# Nanobody variants against tubulin-specific chaperone A

The target is tubulin-specific chaperone A from Saccharomycetales: MAPSQLEIKTKALGRLIKEESLYQDELKAQEAHVEQLKSSGADQYDLKKQVEVLDDTKNVIPEIRKKIDEAQQSLEEFLKEYQGTEDLTASKENIELAQKILK

The starting nanobody, numbered sequentially along its chain: EVQLVESGGGLVQPGGSLRLSCAASGFYFHLAIMSWVRQAPGKGLEWIGRILRSGSADYNPSLKSLVTISRDNSKNTLYLQMNSLRAEDTATYYCAKHAHRQSGAPGDLGALDYWGQGTTVTVSS

All structures and binding effects here are computed, with none measured in the lab.

1. How does binding respond when the nanobody's His100 is mutated to Gly? Predicted binding is severely impaired. In the starting design, our parent sequence until a variant beats it, this CDR3 histidine rests against the target's Leu22 and Tyr23. With glycine, no reliable bound arrangement emerges. Removing the side chain probably takes away an anchor on that nonpolar patch, and may also loosen the loop.

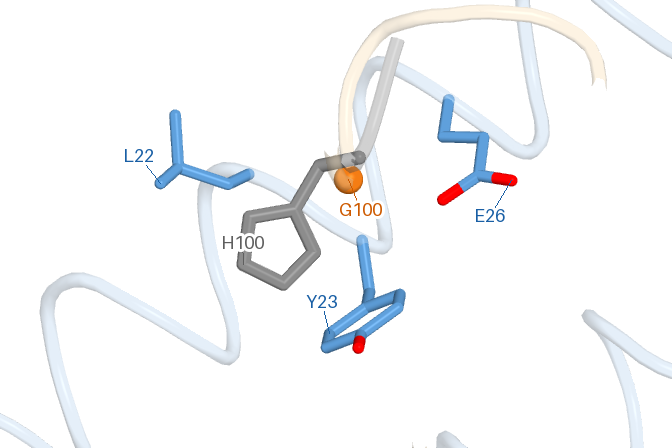
His100 to Gly beside target Leu22, Tyr23 and Glu26, with the old side chain in gray, the new residue in orange and the target's residues in blue. Only one of the repeated predictions is pictured each time, with dashes for its possible hydrogen bonds; the text counts only contacts that most of the models share.

2. Does Gly104 to Ser push affinity up or down? Neither direction, the prediction suggests. This CDR3 glycine has no lasting contact with the target. Serine lies against target His33, hydrogen-bonds to it and makes a backbone hydrogen bond with target Gln50. Elsewhere, binder Arg53 gains a hydrogen bond to target Thr57, while binder Arg101 loses its salt bridge to target Asp25. The new contacts bring no net benefit, so glycine stays.

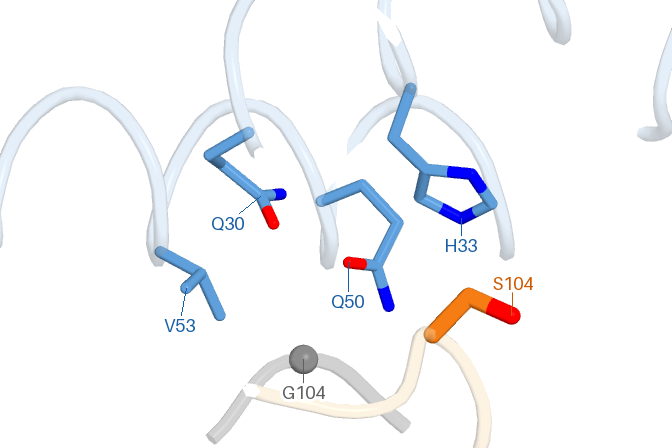
Gly104 to Ser, with target Gln30, His33, Gln50 and Val53.

3. Is there any binding penalty from Leu31 to Ile together with His100 to Trp? Yes, a penalty is predicted. In the parent sequence, Leu31 of CDR1 sits against target Glu63 and Ile64, and His100 against target Leu22 and Tyr23. The variant cannot be placed on the target with confidence. Isoleucine's branching near the backbone or tryptophan's bulk could spoil the fit, but their effects cannot be separated.

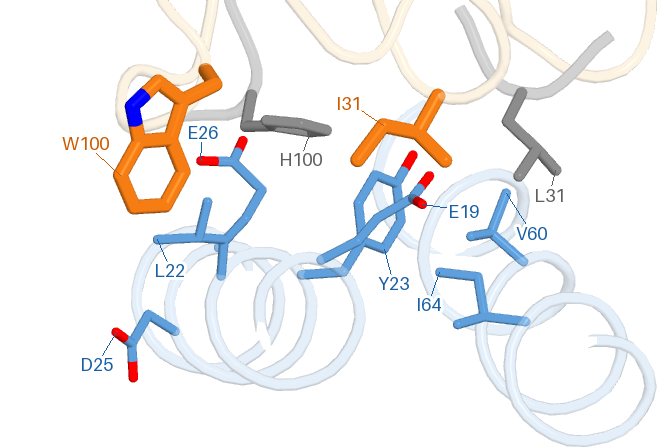
Leu31 to Ile and His100 to Trp, with target residues including Leu22, Tyr23 and Ile64.

4. Does Tyr28 to Glu undermine what the parent sequence does well? No, its modelled binding keeps pace. The CDR1 tyrosine leans on target Leu16 and Lys67. Glutamate gives up the leucine but stays against the lysine and forms a salt bridge with it. This looks like an even trade of nonpolar contact for charge pairing, and tyrosine is retained.

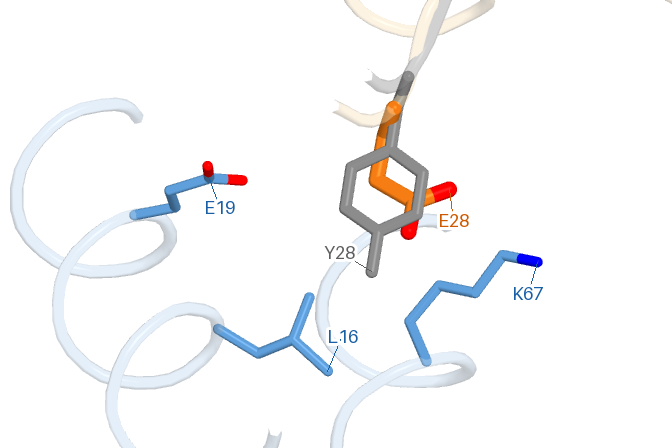
Tyr28 to Glu, with target Leu16, Glu19 and Lys67.

5. What is the binding outcome of Gln102 to Gly? Predicted binding improves, and this variant becomes the parent sequence. The CDR3 glutamine has no stable partner, and glycine only grazes target Glu26 and Gln30, while binder Arg101 loses its salt bridge to target Asp25. These contacts do not explain the gain. Possibly glycine lets the loop adopt a more comfortable shape.

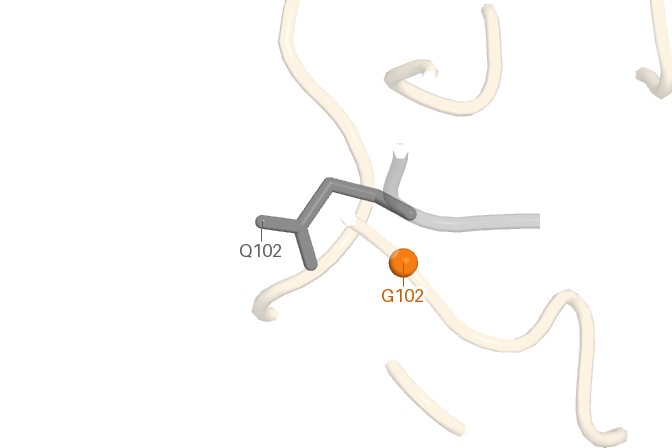
Gln102 to Gly, with no target residue near enough to be drawn.

6. Which way does His100 to Ile move affinity? Up, by the computation, so the mutation is carried forward. Histidine here contacts target Leu22 and Tyr23 and hydrogen-bonds to target Glu26. Isoleucine drops that bond, keeps both other contacts and reaches target Glu19, which suggests that a medium-sized hydrophobic side chain suits this patch. Binder Arg101 now meets target Leu22 and regains its salt bridge to Asp25, and binder Leu31 gains a backbone hydrogen bond with target Tyr23. Binder Arg53 loses its salt bridge to target Glu26.

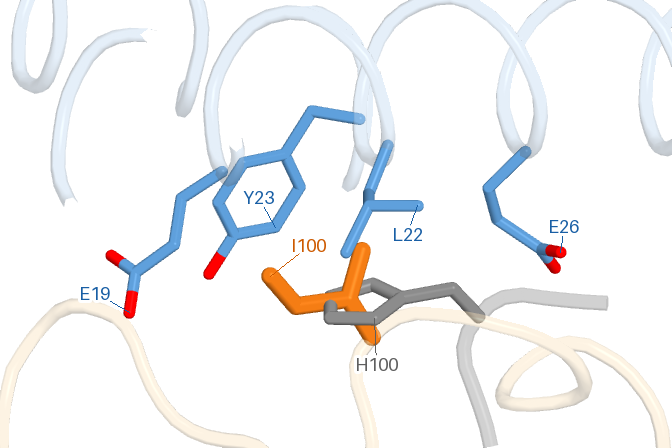
His100 to Ile, with target Glu19, Leu22, Tyr23 and Glu26.

7. Do His30 to Ser and Ser54 to Asn together cost any binding? No, they bring a predicted bonus, and both join the parent sequence. In CDR1, His30 skims target Glu63 and Lys67, and serine skims only the lysine. In CDR2, Asn54 preserves serine's backbone hydrogen bond with target Asp56. More changes elsewhere: binder Leu31 settles against target Ile64, and binder Arg101 lies along target Asp25 and Glu26 but loses its salt bridge to the former. Binder Leu52 and Ser56 both release target Glu52. The benefit may be indirect, and neither mutation can claim it alone.

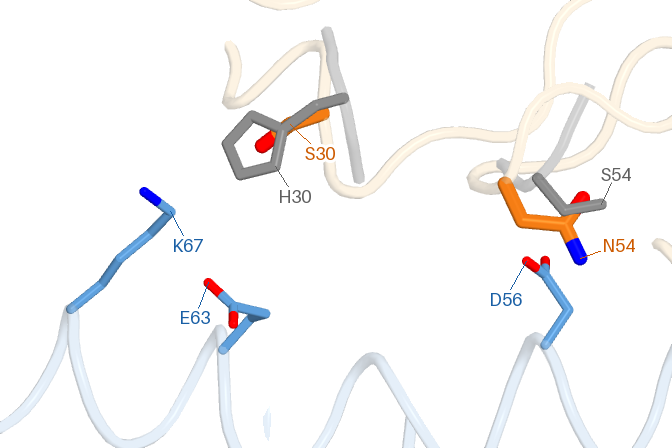
His30 to Ser and Ser54 to Asn, with target Asp56, Glu63 and Lys67.

8. Does Ser103 to Met weaken the parent sequence's hold on the target? Yes, modelled binding is badly undermined. The CDR3 serine just brushes target Glu26, whereas methionine reaches target Tyr23 and Thr57. Meanwhile, binder Asn54 loses its backbone hydrogen bond with target Asp56, and binder Arg101 comes away from target Leu22 and Asp25. The longer side chain seems to win its contacts by displacing more useful ones.

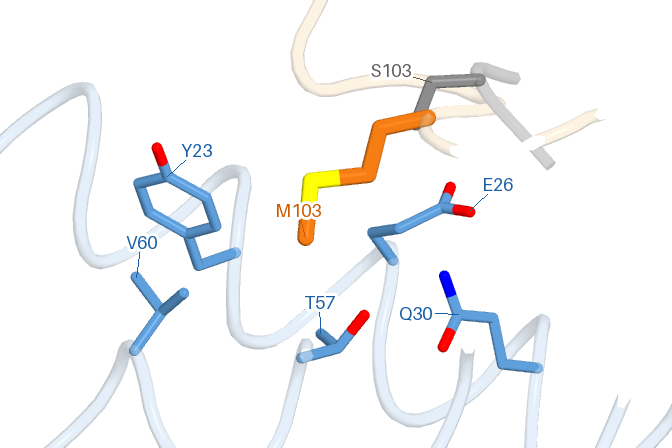
Ser103 to Met, with target residues including Tyr23, Glu26 and Thr57.

9. How does binding fare with Gly104 to His? It is predicted to be essentially unchanged. Glycine lies at the fringe of target Gln50 and Val53, and histidine makes firmer contact with the valine. As with serine, extra contact from this position appears to add little, and the parent sequence stands.

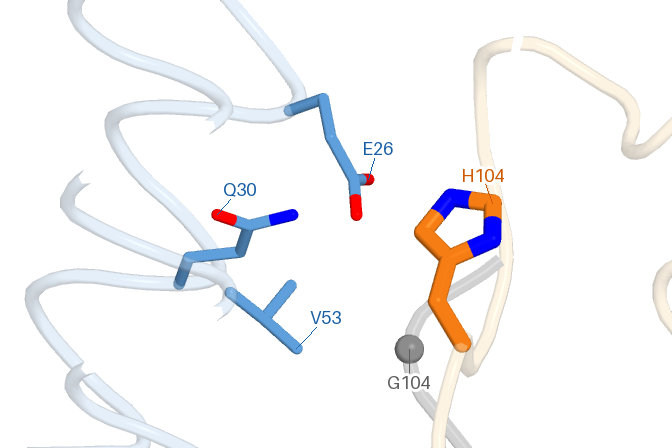
Gly104 to His, with target Glu26, Gln30 and Val53.

10. Does affinity rise or fall with Arg101 to Glu plus Gly104 to Tyr? It is expected to fall. In the parent sequence, Arg101 of CDR3 stretches along target Leu22, Asp25 and Glu26, forming a salt bridge with Glu26. Glutamate keeps only faint contact there, while Tyr104 lies against target Glu26, Gln30 and Val53. A negative charge beside two acidic residues is a plausible cause, though the tyrosine may contribute.

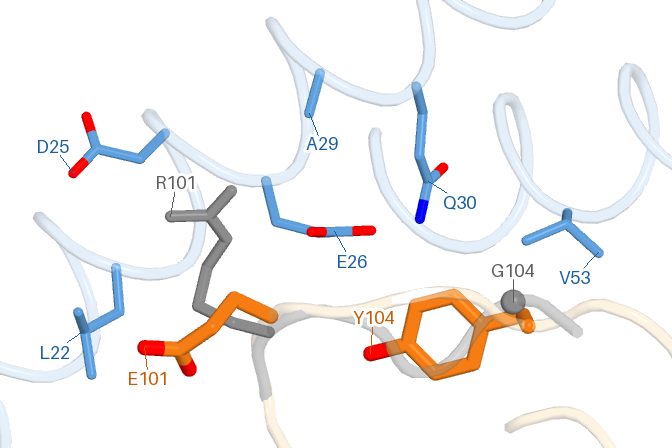
Arg101 to Glu and Gly104 to Tyr, with target residues including Asp25, Glu26 and Val53.

11. Is there a penalty for Arg101 to His on its own? Yes, computed binding is weaker. Histidine is shorter and mostly uncharged, and of arginine's contacts with target Leu22, Asp25 and Glu26, it keeps only a light touch on Glu26, with no salt bridge. This single mutation suggests that arginine's reach, charge or both matter on this acidic stretch of helix.

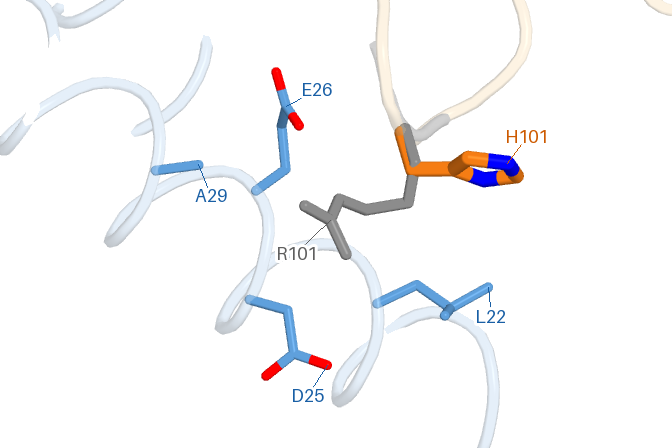
Arg101 to His, with target Leu22, Asp25, Glu26 and Ala29.

12. Do Asn54 to His and Gly102 to Val erode what the parent sequence achieves? Yes, they set predicted binding back. His54 keeps the backbone hydrogen bond with target Asp56 and adds packing and hydrogen bonds with both Asp56 and Glu52. Binder Leu52 and Ser56 also return to target Glu52. However, Val102 loses the backbone hydrogen bond that glycine now makes with target Glu26, and binder Arg101 leaves target Leu22. The CDR3 losses may outweigh the CDR2 gains, but neither mutation is tested alone.

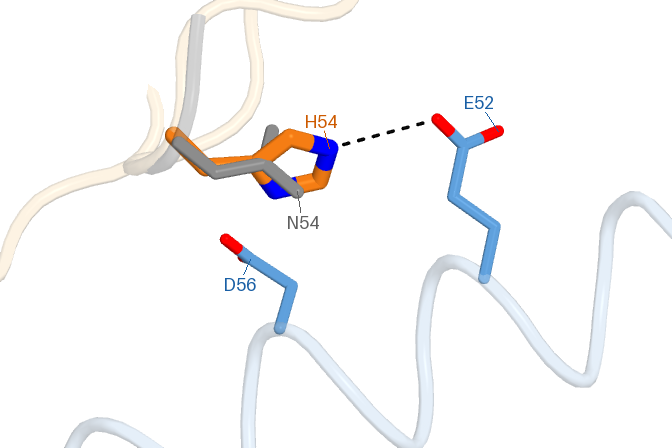
Asn54 to His, with target Glu52 and Asp56.

13. What happens to binding with Leu31 to Tyr and Leu52 to Asn? The prediction is a large impairment. Binder Leu31 nestles against target Ile64 and Lys67 and has a backbone hydrogen bond with target Tyr23, while Leu52 of CDR2 covers target Val53 and Asp56. The variant yields no dependable model of the complex. Tyrosine may be too bulky, or asparagine too polar for a spot beside valine, or both.

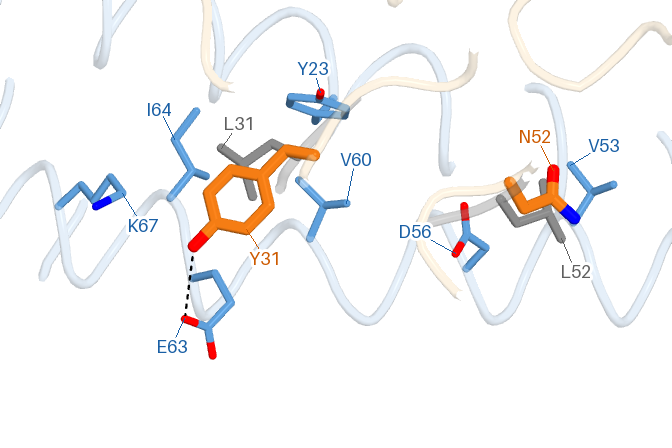
Leu31 to Tyr and Leu52 to Asn, with target residues including Val53, Asp56, Ile64 and Lys67.

14. Do Asn54 to Ile and Arg101 to Ser send affinity up or down? Down, in the model. Ile54 loses asparagine's backbone hydrogen bond with target Asp56. Ser101 loses arginine's salt bridge and scarcely reaches target Leu22 and Glu26. Binder Leu52 and Ser56 regain target Glu52, apparently without making up the difference. The result fits a preference for arginine at 101, although the isoleucine could share responsibility.

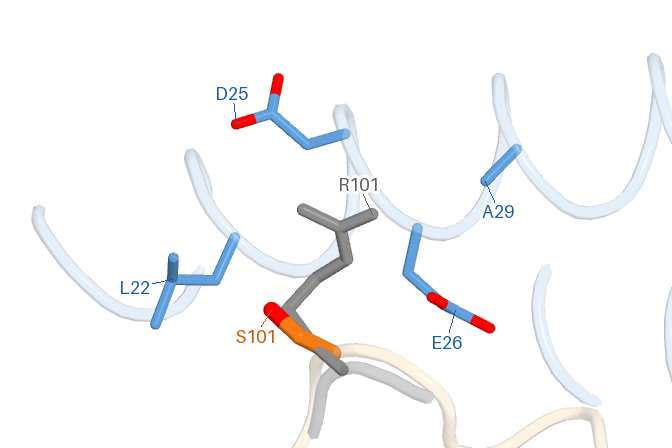
Arg101 to Ser, with target Leu22, Asp25, Glu26 and Ala29.

15. Does binding pay a price for Ile33 to Tyr with Arg53 to Tyr? Yes, a heavy one is predicted. Ile33 of CDR1 hardly meets target Asp56, whereas tyrosine presses against it and forms a hydrogen bond. In CDR2, Tyr53 keeps arginine's backbone hydrogen bond and its contact with target Asp56 and Val60, but cannot form the salt bridge to Asp56. Binder Arg101 also loses its packing and salt bridge with target Glu26. Lost charge pairing and crowding by Tyr33 are both possible causes.

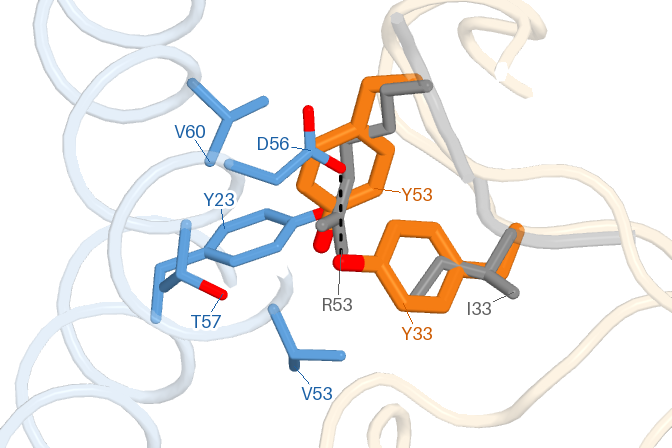
Ile33 to Tyr and Arg53 to Tyr, with target residues including Val53, Asp56 and Val60.

16. Does pairing Tyr28 to Phe with Ile33 to Tyr undermine the parent sequence? Yes, predicted binding drops sharply. Phe28 keeps tyrosine's contacts with target Leu16 and Lys67. Tyr33 replaces isoleucine's marginal contact with packing against target Val53 and Asp56 and a hydrogen bond to the latter. Yet binder Leu52 leaves that aspartate, and binder Arg53 and Asn54 lose their backbone hydrogen bonds with it. Both variants containing Tyr33 fare badly, making it the likelier cause, though it is never tested alone.

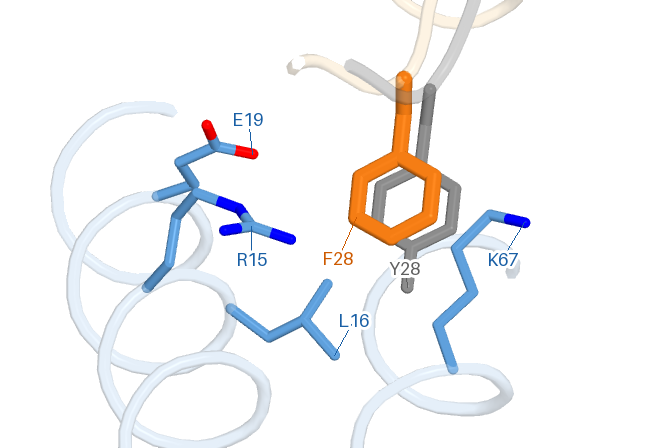
Tyr28 to Phe, with target Arg15, Leu16, Glu19 and Lys67.

The best design overall is variant 7, which carries His30 to Ser, Ser54 to Asn, His100 to Ile and Gln102 to Gly. It is predicted to bind far better than the starting nanobody, and its interface is modelled with moderate confidence.

Its sequence is: EVQLVESGGGLVQPGGSLRLSCAASGFYFSLAIMSWVRQAPGKGLEWIGRILRNGSADYNPSLKSLVTISRDNSKNTLYLQMNSLRAEDTATYYCAKHAIRGSGAPGDLGALDYWGQGTTVTVSS

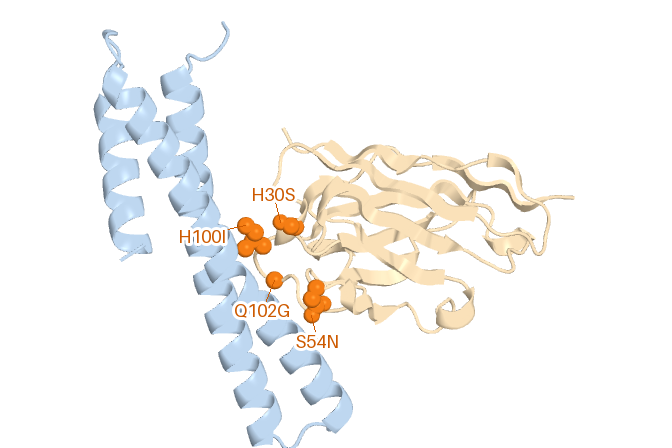
The whole final complex, with the target in pale blue, the binder in pale orange and the side chains that differ from the start as orange spheres.

On this helical, largely acidic face of the target, the predictions favor medium-sized hydrophobic side chains supported by arginines. In the binder's CDR3, that means Ile100 against target Leu22 and Tyr23, Arg101 along target Asp25 and Glu26, and glycine at 102. Elsewhere they favor keeping binder Leu31 against target Ile64 and binder Leu52 against target Val53, with Arg53 and Asn54 of CDR2 holding target Asp56. Binder Asp58 pairs with target Lys49, though no variant tests its importance.

The predictions leave some freedom at binder position 28, which accepts glutamate, and at 104, which accepts serine or histidine. They disfavor glycine at 100, methionine at 103, replacing Arg101 and, less certainly, tyrosine at 33. Above all, they favor preserving the contacts around target Leu22, Glu26 and Asp56 over adding new ones at their expense.